# Reworking a nanobody against a Succinatimonas anti-sigma factor antagonist

The starting design is a nanobody (VHH) that sits against a mostly helical face of its target, an anti-sigma factor antagonist from Succinatimonas. All structures and binding outcomes here are computed, not measured.

Target sequence: MKITPENFEKYTILTVEGRVDATTAETFYTQTAEFLEKDNKPLLLDFSNLEYISSAGLRSVLKIAKNCQTKHLFFACFALQKPVADVFKFSGFNTIIKIFADKDSAIASLTC

Starting binder: EVQLVESGGGLVQAGGSLRLSCVASGITIKNDLLAWYRQPPGNERDWVATIDDLATIYADSVKGRFTVSRDNAKNTLYLQMNSLEPEDTATYYCWDFDNGIWGQGTLVTVSS

Predicted starting complex, target first:
Amino acid sequence: MKITPENFEKYTILTVEGRVDATTAETFYTQTAEFLEKDNKPLLLDFSNLEYISSAGLRSVLKIAKNCQTKHLFFACFALQKPVADVFKFSGFNTIIKIFADKDSAIASLTC
Amino acid sequence: EVQLVESGGGLVQAGGSLRLSCVASGITIKNDLLAWYRQPPGNERDWVATIDDLATIYADSVKGRFTVSRDNAKNTLYLQMNSLEPEDTATYYCWDFDNGIWGQGTLVTVSS
Repeated sequence: MKITPENFEKYTILTVEGRVDATTAETFYTQTAEFLEKDNKPLLLDFSNLEYISSAGLRSVLKIAKNCQTKHLFFACFALQKPVADVFKFSGFNTIIKIFADKDSAIASLTC
Repeated sequence: EVQLVESGGGLVQAGGSLRLSCVASGITIKNDLLAWYRQPPGNERDWVATIDDLATIYADSVKGRFTVSRDNAKNTLYLQMNSLEPEDTATYYCWDFDNGIWGQGTLVTVSS
């Protein structure tokens, strides 16, 4: 699992690659939380190269979403591959986590 | 041996209430991501609700009528169903995302 940050003036994009499973979910959460604390800006997760997410990964996304909510910061995920999108839908997480088809849609939501 | 066992299903008139139980054995559900699903006759299994330490999420069709809870001391997940409608007729299953296991299901029939 690899996280690559892109820090923009009004938001941060984190690209998440590989798998967020029981062995990587804590690292995913702690690294993401560090960027959020440091930058204190709207946060977008690029899931275009995320191949797998477990229950531990879903809980980490929920923790991140709650952190953003507490700080009154926008949070969303985008570009989910079908297997990962299906996990979000099957779990009901798509009803509480903002999910966009692509980067442009996610960024556009920030200016609406 | 690891299993989830649902109970509490039965025949109830529209407007009535039922409480379903899902008892886990061979595993501890204390920190798990857990869900209820239902399968109406002749249809696919639909998501009903998900529970985690941070949030409880409900499908729109049951929001305000159903409540999910768990009792860690009894290793049991509950579904309180109020204001039942004929459309709620289904076999109800509990699911543990962390362990990847289903219960055998309990049938709920709501008559008009």

Numbering runs sequentially along each chain, without an antibody scheme. The binder's framework residues Y37 and W102 join CDR3 residues W95 and F97 around target F90, while binder Y37 and T50 hydrogen bond to the backbones of target F90 and S91. In CDR1, L33 rests on target S55, L58 and F93. In CDR2, D52, L54 and A55 gather at target L62, and I57 covers target F93 and I96. CDR3 residue D98 hydrogen bonds to target S55 and forms a salt bridge with target R59.

Each candidate changes the current lead, initially this design, and is compared with it.

## T50N+L54Y

With T50N+L54Y, predicted binding is greatly diminished. In the lead's CDR2, T50 bonds to the backbone of target S91, and L54 lies against target L62 and K63. The candidate has no reliable placement. The larger side chains may fit poorly, but their effects cannot be separated.

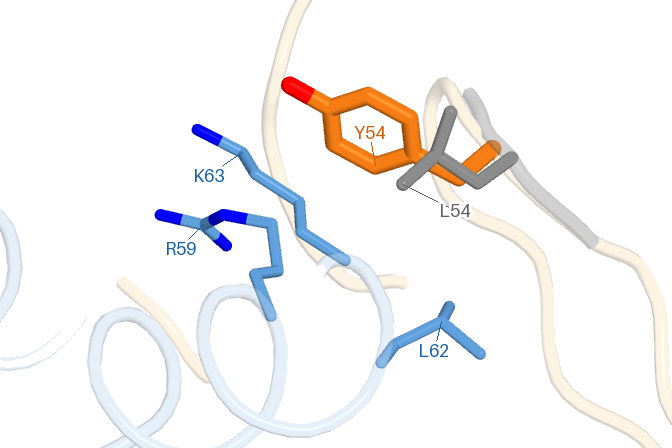
L54Y overlaid on the earlier pose near target R59, L62 and K63, with the old side chain gray, the new one orange and target residues blue. Here and below, any dashes link polar atoms that lie close in one sampled model; some don't hold up in repeat predictions, and the text doesn't count them.

## L33D+D52Q

The computed call for L33D+D52Q is much weaker binding. Binder L33 meets target S55, L58 and F93, and D52 meets target R59 and L62. No dependable complex emerges after the changes, possibly because a carboxylate is costly to bury against leucine and phenylalanine.

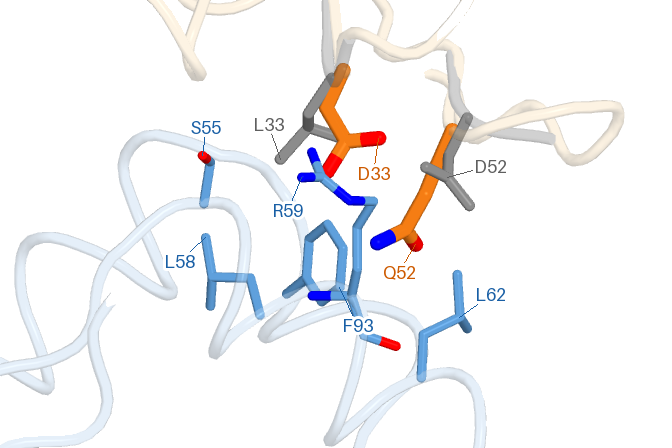
L33D+D52Q overlaid on the earlier pose, with target S55, L58, R59, L62 and F93.

## L54G+I57N

For L54G+I57N, predicted affinity falls sharply. Glycine removes the CDR2 side chain touching target L62 and K63, and asparagine puts an amide where I57 covers target F93 and I96. The new arrangement is uncertain, though lost nonpolar surface is a plausible cause.

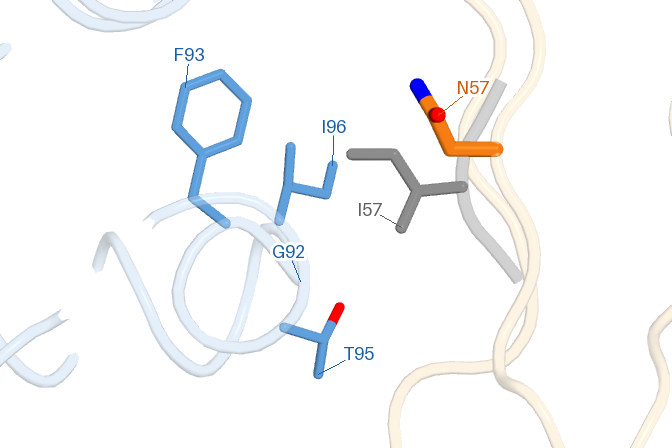
I57N beside target G92, F93, T95 and I96.

## D52V+A55T

Given D52V+A55T, binding is expected to improve. Binder V52 stays against target R59 and trades target L62 for F93. T55 keeps alanine's contact with target L62 and adds a hydrogen bond to target K66. Either the nonpolar valine or the added bond could help.

Nearby, binder N31 gains a backbone hydrogen bond to target R59, which binder D53 now also touches, and L33 shifts from target L58 and F93 to S91. This candidate becomes the current lead.

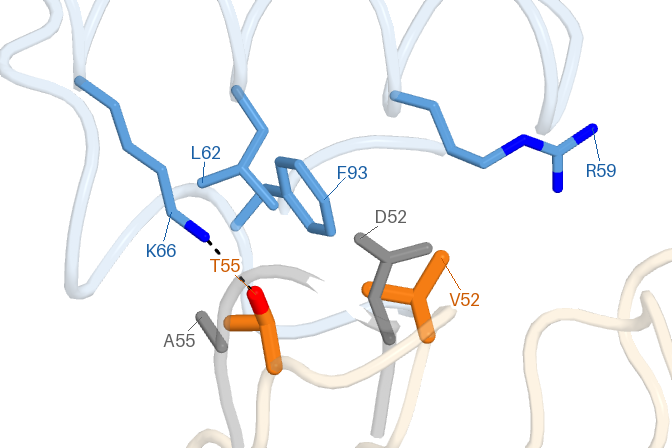
D52V+A55T with target R59, L62, K66 and F93.

## L33H+I57V

The binder takes L33H+I57V, and the predicted outcome is a steep decline. Histidine brings a polar ring to the CDR1 position touching target S91, while valine shortens the side chain on target F93 and I96. Either might loosen the fit, but the modelled complex is too uncertain to tell.

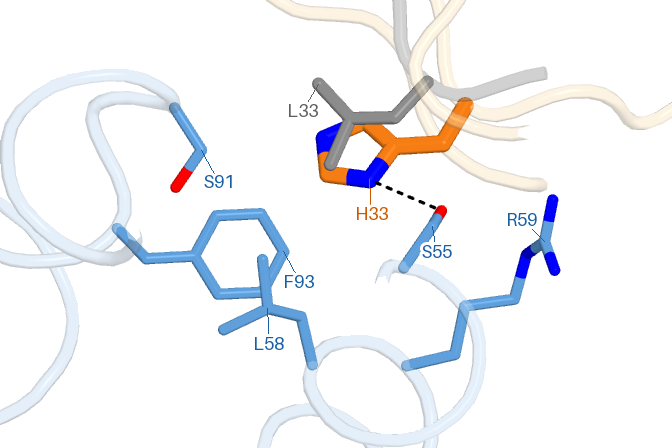
L33H among target S55, L58, R59, S91 and F93.

## N31S+L33V

With N31S+L33V, predicted binding is roughly preserved. Binder S31 keeps the bond to target R59, as a backbone interaction can, and V33 touches target S55 in place of S91. A smaller nonpolar residue appears tolerable at 33. Neither change is carried forward.

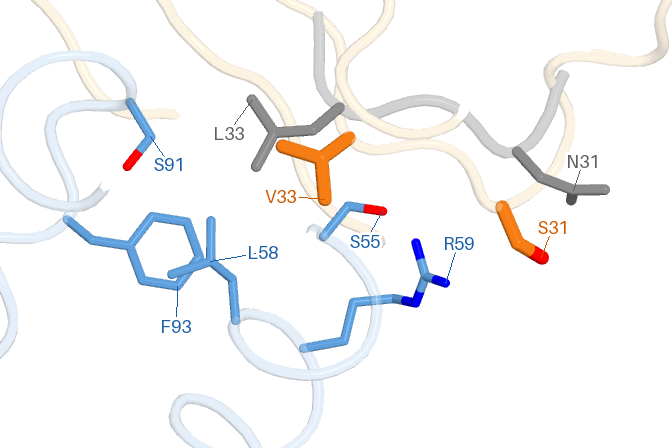
N31S+L33V with target S55, L58, R59, S91 and F93.

## N31V+L33K

The computed call for N31V+L33K is far weaker binding. The lead's contacts here, with target R59 and S91 respectively, cannot be followed because the candidate docks unreliably. Lysine's charge near target L58 and F93 is a likely burden, although V31 may contribute.

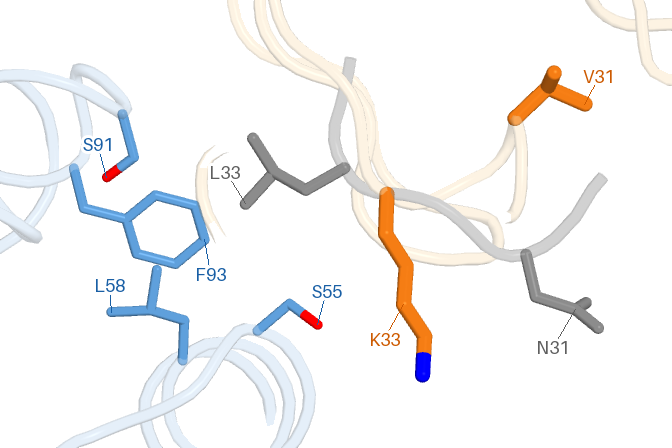
N31V+L33K near target S55, L58, S91 and F93.

## K30A+D53E

For K30A+D53E, predicted affinity rises. Binder position 30, in CDR1, has no lasting target contact before or after, and E53 in CDR2 only grazes target R59, where D53 rested against it. These contacts do not explain the gain. It may be indirect, since binder L33 returns from target S91 to S55, L58 and F93. Both changes enter the current lead.

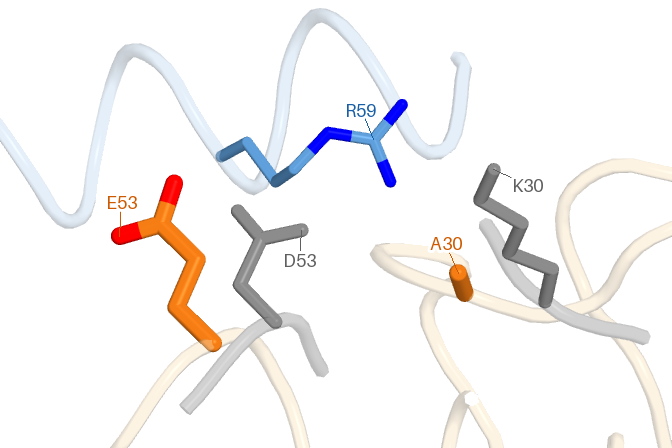
K30A+D53E with target R59.

## N31D+D32E

Given N31D+D32E, binding is expected to diminish. Binder D31 merely brushes target R59, without the earlier backbone hydrogen bond, and E32 loses the faint contact D32 had with that arginine. Binder L33 also leaves target F93. Extra negative charge near an arginine apparently does not make up for these losses.

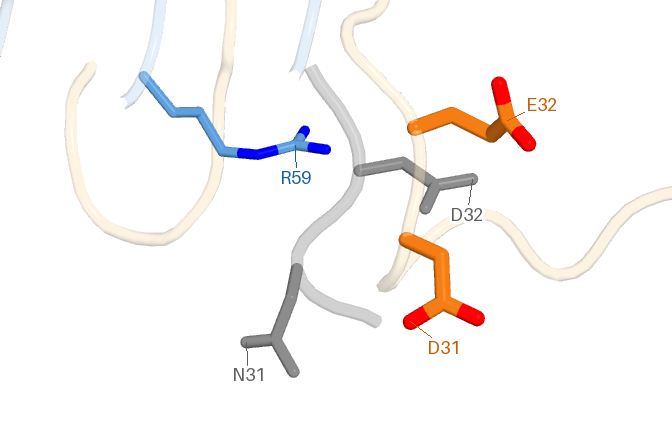
N31D+D32E with target R59.

## F97G+D98Q

CDR3 receives F97G+D98Q, and the predicted outcome is a large decline. Glycine gives up the ring's contacts with target F90 and S91. Glutamine still hydrogen bonds to target S55 but, being neutral, cannot form the salt bridge to target R59. Both losses probably matter, in unknown proportion.

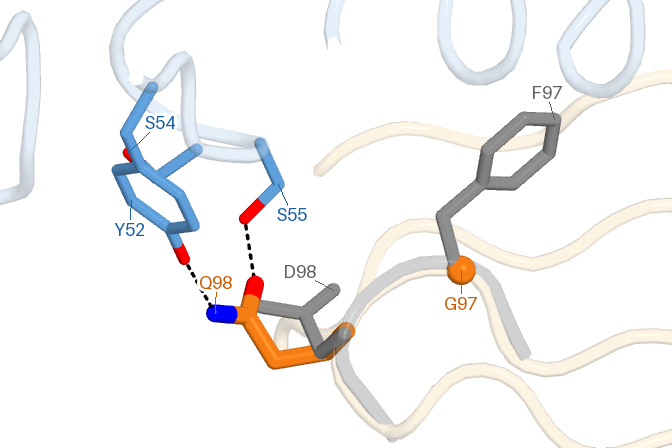
F97G+D98Q, with the old binder overlaid on the new pose near target Y52, S54 and S55.

## E53R+I57T

With E53R+I57T, modelled binding is severely diminished, and no trustworthy docking remains. Arginine could repel target R59, which binder E53 lightly touches. Threonine is smaller and more polar than isoleucine, so it may also cover target F93 and I96 poorly.

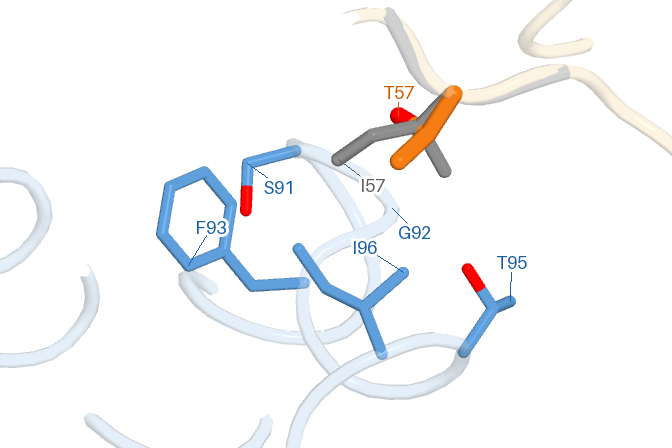
I57T overlaid on the earlier pose, with target S91, G92, F93, T95 and I96.

## L33S+D98P

The computed call for L33S+D98P is greatly weakened binding. Serine offers little nonpolar surface where L33 meets target S55, L58 and F93. Proline lacks the carboxylate that engages target S55 and R59, and it constrains the loop. With no settled placement for the candidate, both explanations remain tentative.

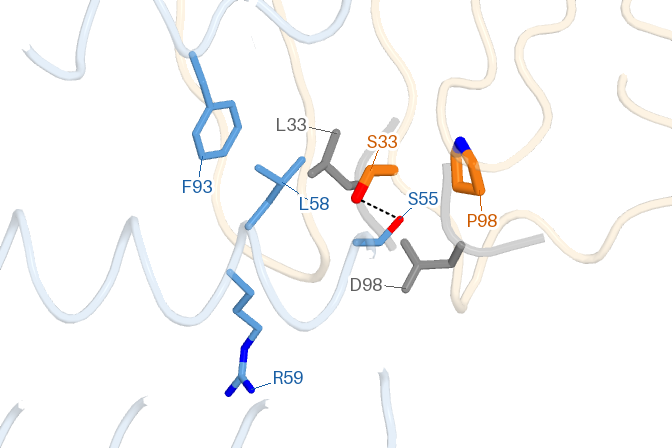
L33S+D98P with target S55, L58, R59 and F93.

## T50S+F97V

For T50S+F97V, predicted affinity falls steeply. Binder S50 retains the bond to the backbone of target S91, whereas V97 loses the contacts with target F90 and S91. Binder W102 also leaves target F90, and D98 loses its salt bridge to target R59, though E53 gains one. The contacts point toward valine as the main cause, without isolating it.

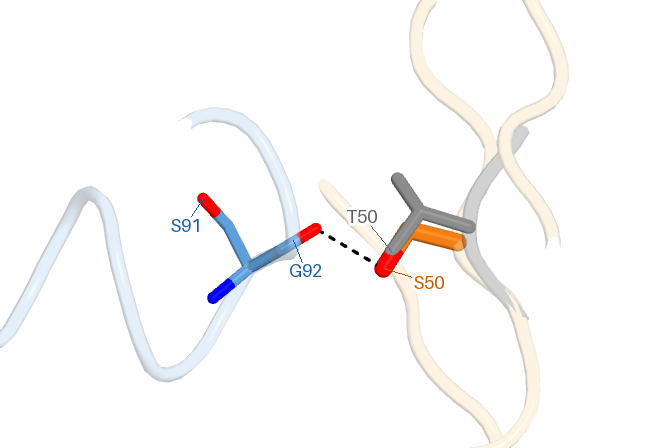
T50S beside target S91 and G92.

## I57L+F97Y

Given I57L+F97Y, binding is expected to be much poorer. Binder L57 still covers target F93 and I96. Y97, however, leaves target F90 and S91 for S54, S55 and V87, and hydrogen bonds to the backbone of target I53. Binder L33 loses target L58 and F93. The new polar bond seems a poor exchange for that nonpolar packing.

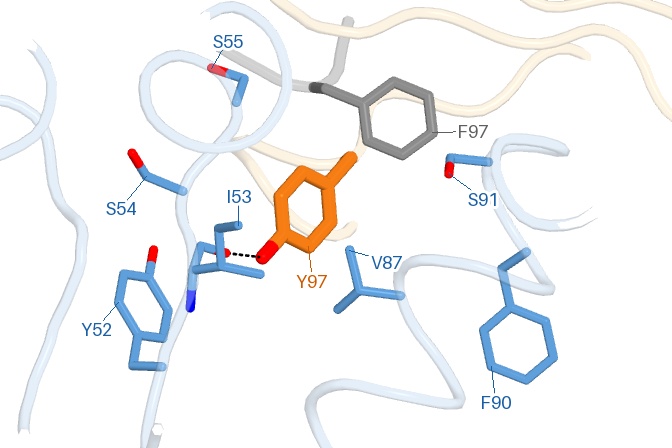
F97Y with target Y52, I53, S54, S55, V87, F90 and S91.

## T28S+L33M

CDR1 receives T28S+L33M, and the predicted outcome is an improvement. Binder position 28 makes no consistent target contact with either residue. M33 meets target S55, L58 and F93 just as leucine does. Flexible, nonpolar methionine may fit that surface more closely, but the unchanged contacts leave the reason open. Both changes join the current lead.

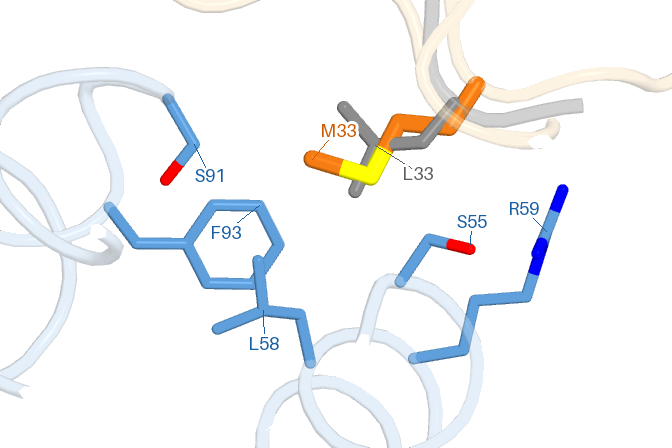
L33M among target S55, L58, R59, S91 and F93.

## D32I+F97Y

With D32I+F97Y, predicted binding is strongly diminished. Binder I32 loses a marginal contact with target R59. Y97 stays on target S91 but now bonds to the backbone of target F90 instead of packing against that residue, and binder W95 and W102 lose it too. The added hydroxyl may disturb the aromatic cluster, consistent with the earlier tyrosine candidate.

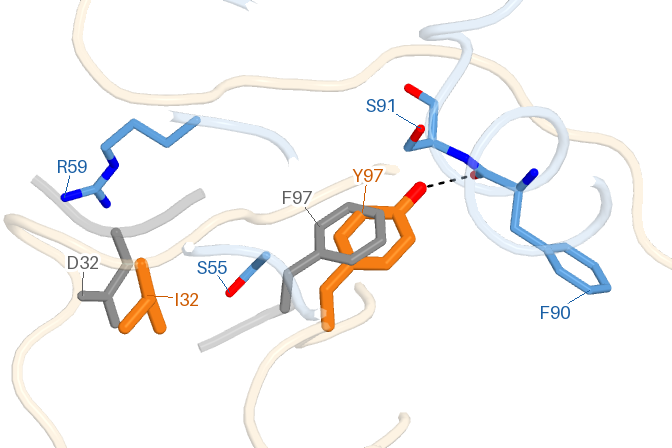
D32I+F97Y with target S55, R59, F90 and S91.

## F97V+D98A

The computed call for F97V+D98A is much weaker binding. Neither new side chain holds onto the target, so the packing on target F90 and S91 and the polar links to target S55 and R59 disappear at these positions. Binder N31 and W102 lose contacts as well. A new salt bridge from binder E53 to target R59 apparently cannot compensate.

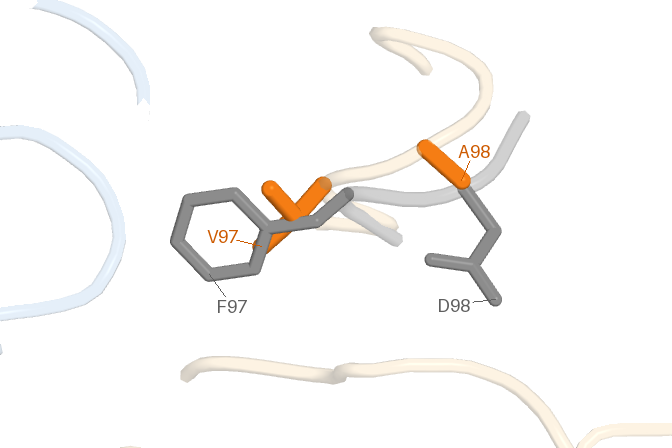
F97V+D98A, with the old binder overlaid on the new pose and no target residue close enough to draw.

## N31W+I57F

For N31W+I57F, predicted affinity rises. Binder W31 keeps the backbone bond to target R59, and F57 meets target G92, F93 and I96 as isoleucine does. Binder M33 gains contact with target R59, and framework W47 adds a hydrogen bond to the backbone of target S91. The phenyl ring may cover its nonpolar patch more fully, though neither change is tested alone. Both are kept.

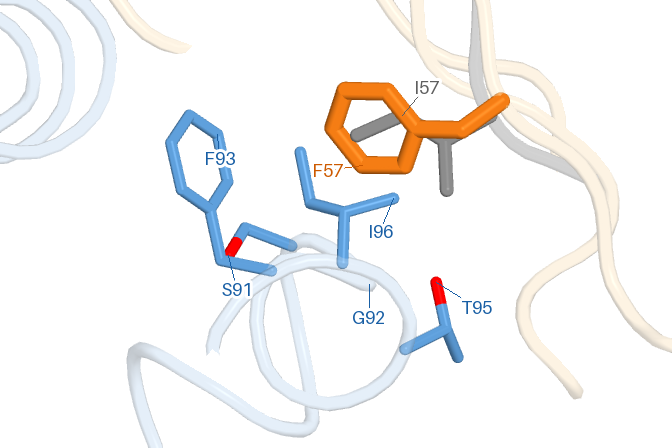
I57F beside target S91, G92, F93, T95 and I96.

## The resulting design and what the target favors

The best design carries T28S+K30A+N31W+L33M+D52V+D53E+A55T+I57F. Its interface is confidently modelled, and its predicted binding is far better than the starting design's.

Final binder: EVQLVESGGGLVQAGGSLRLSCVASGISIAWDMLAWYRQPPGNERDWVATIVELTTFYADSVKGRFTVSRDNAKNTLYLQMNSLEPEDTATYYCWDFDNGIWGQGTLVTVSS

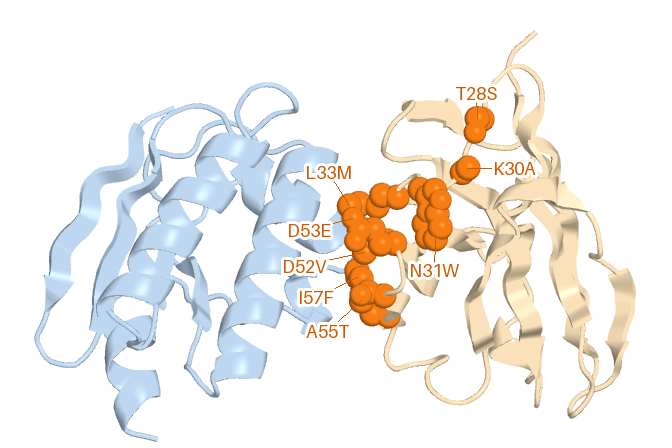
The whole final complex, with the target pale blue, the binder pale orange and side chains that differ from the start as orange spheres.

The predictions favor an aromatic cluster around target F90, built from binder Y37, W95, F97 and W102. Every candidate replacing F97, whether with glycine, valine or tyrosine, fares far worse.

They also favor nonpolar cover for target L58, L62, F93 and I96, supplied by binder M33, V52 and F57. Leucine and valine are tolerated at 33, and isoleucine serves at 57.

Around this core, the favored polar links run from binder D98 to target S55 and R59, from the small hydroxyl residue T50 to the backbone of target S91, and from T55 to target K66. Binder position 31 accepts quite different side chains where its backbone bond to target R59 survives.

Because all changes come in pairs, these preferences are inferences. The predictions argue most consistently against charged or polar residues at binder 33, small polar residues at 57, losing the carboxylate at 98, and replacing the phenylalanine at 97.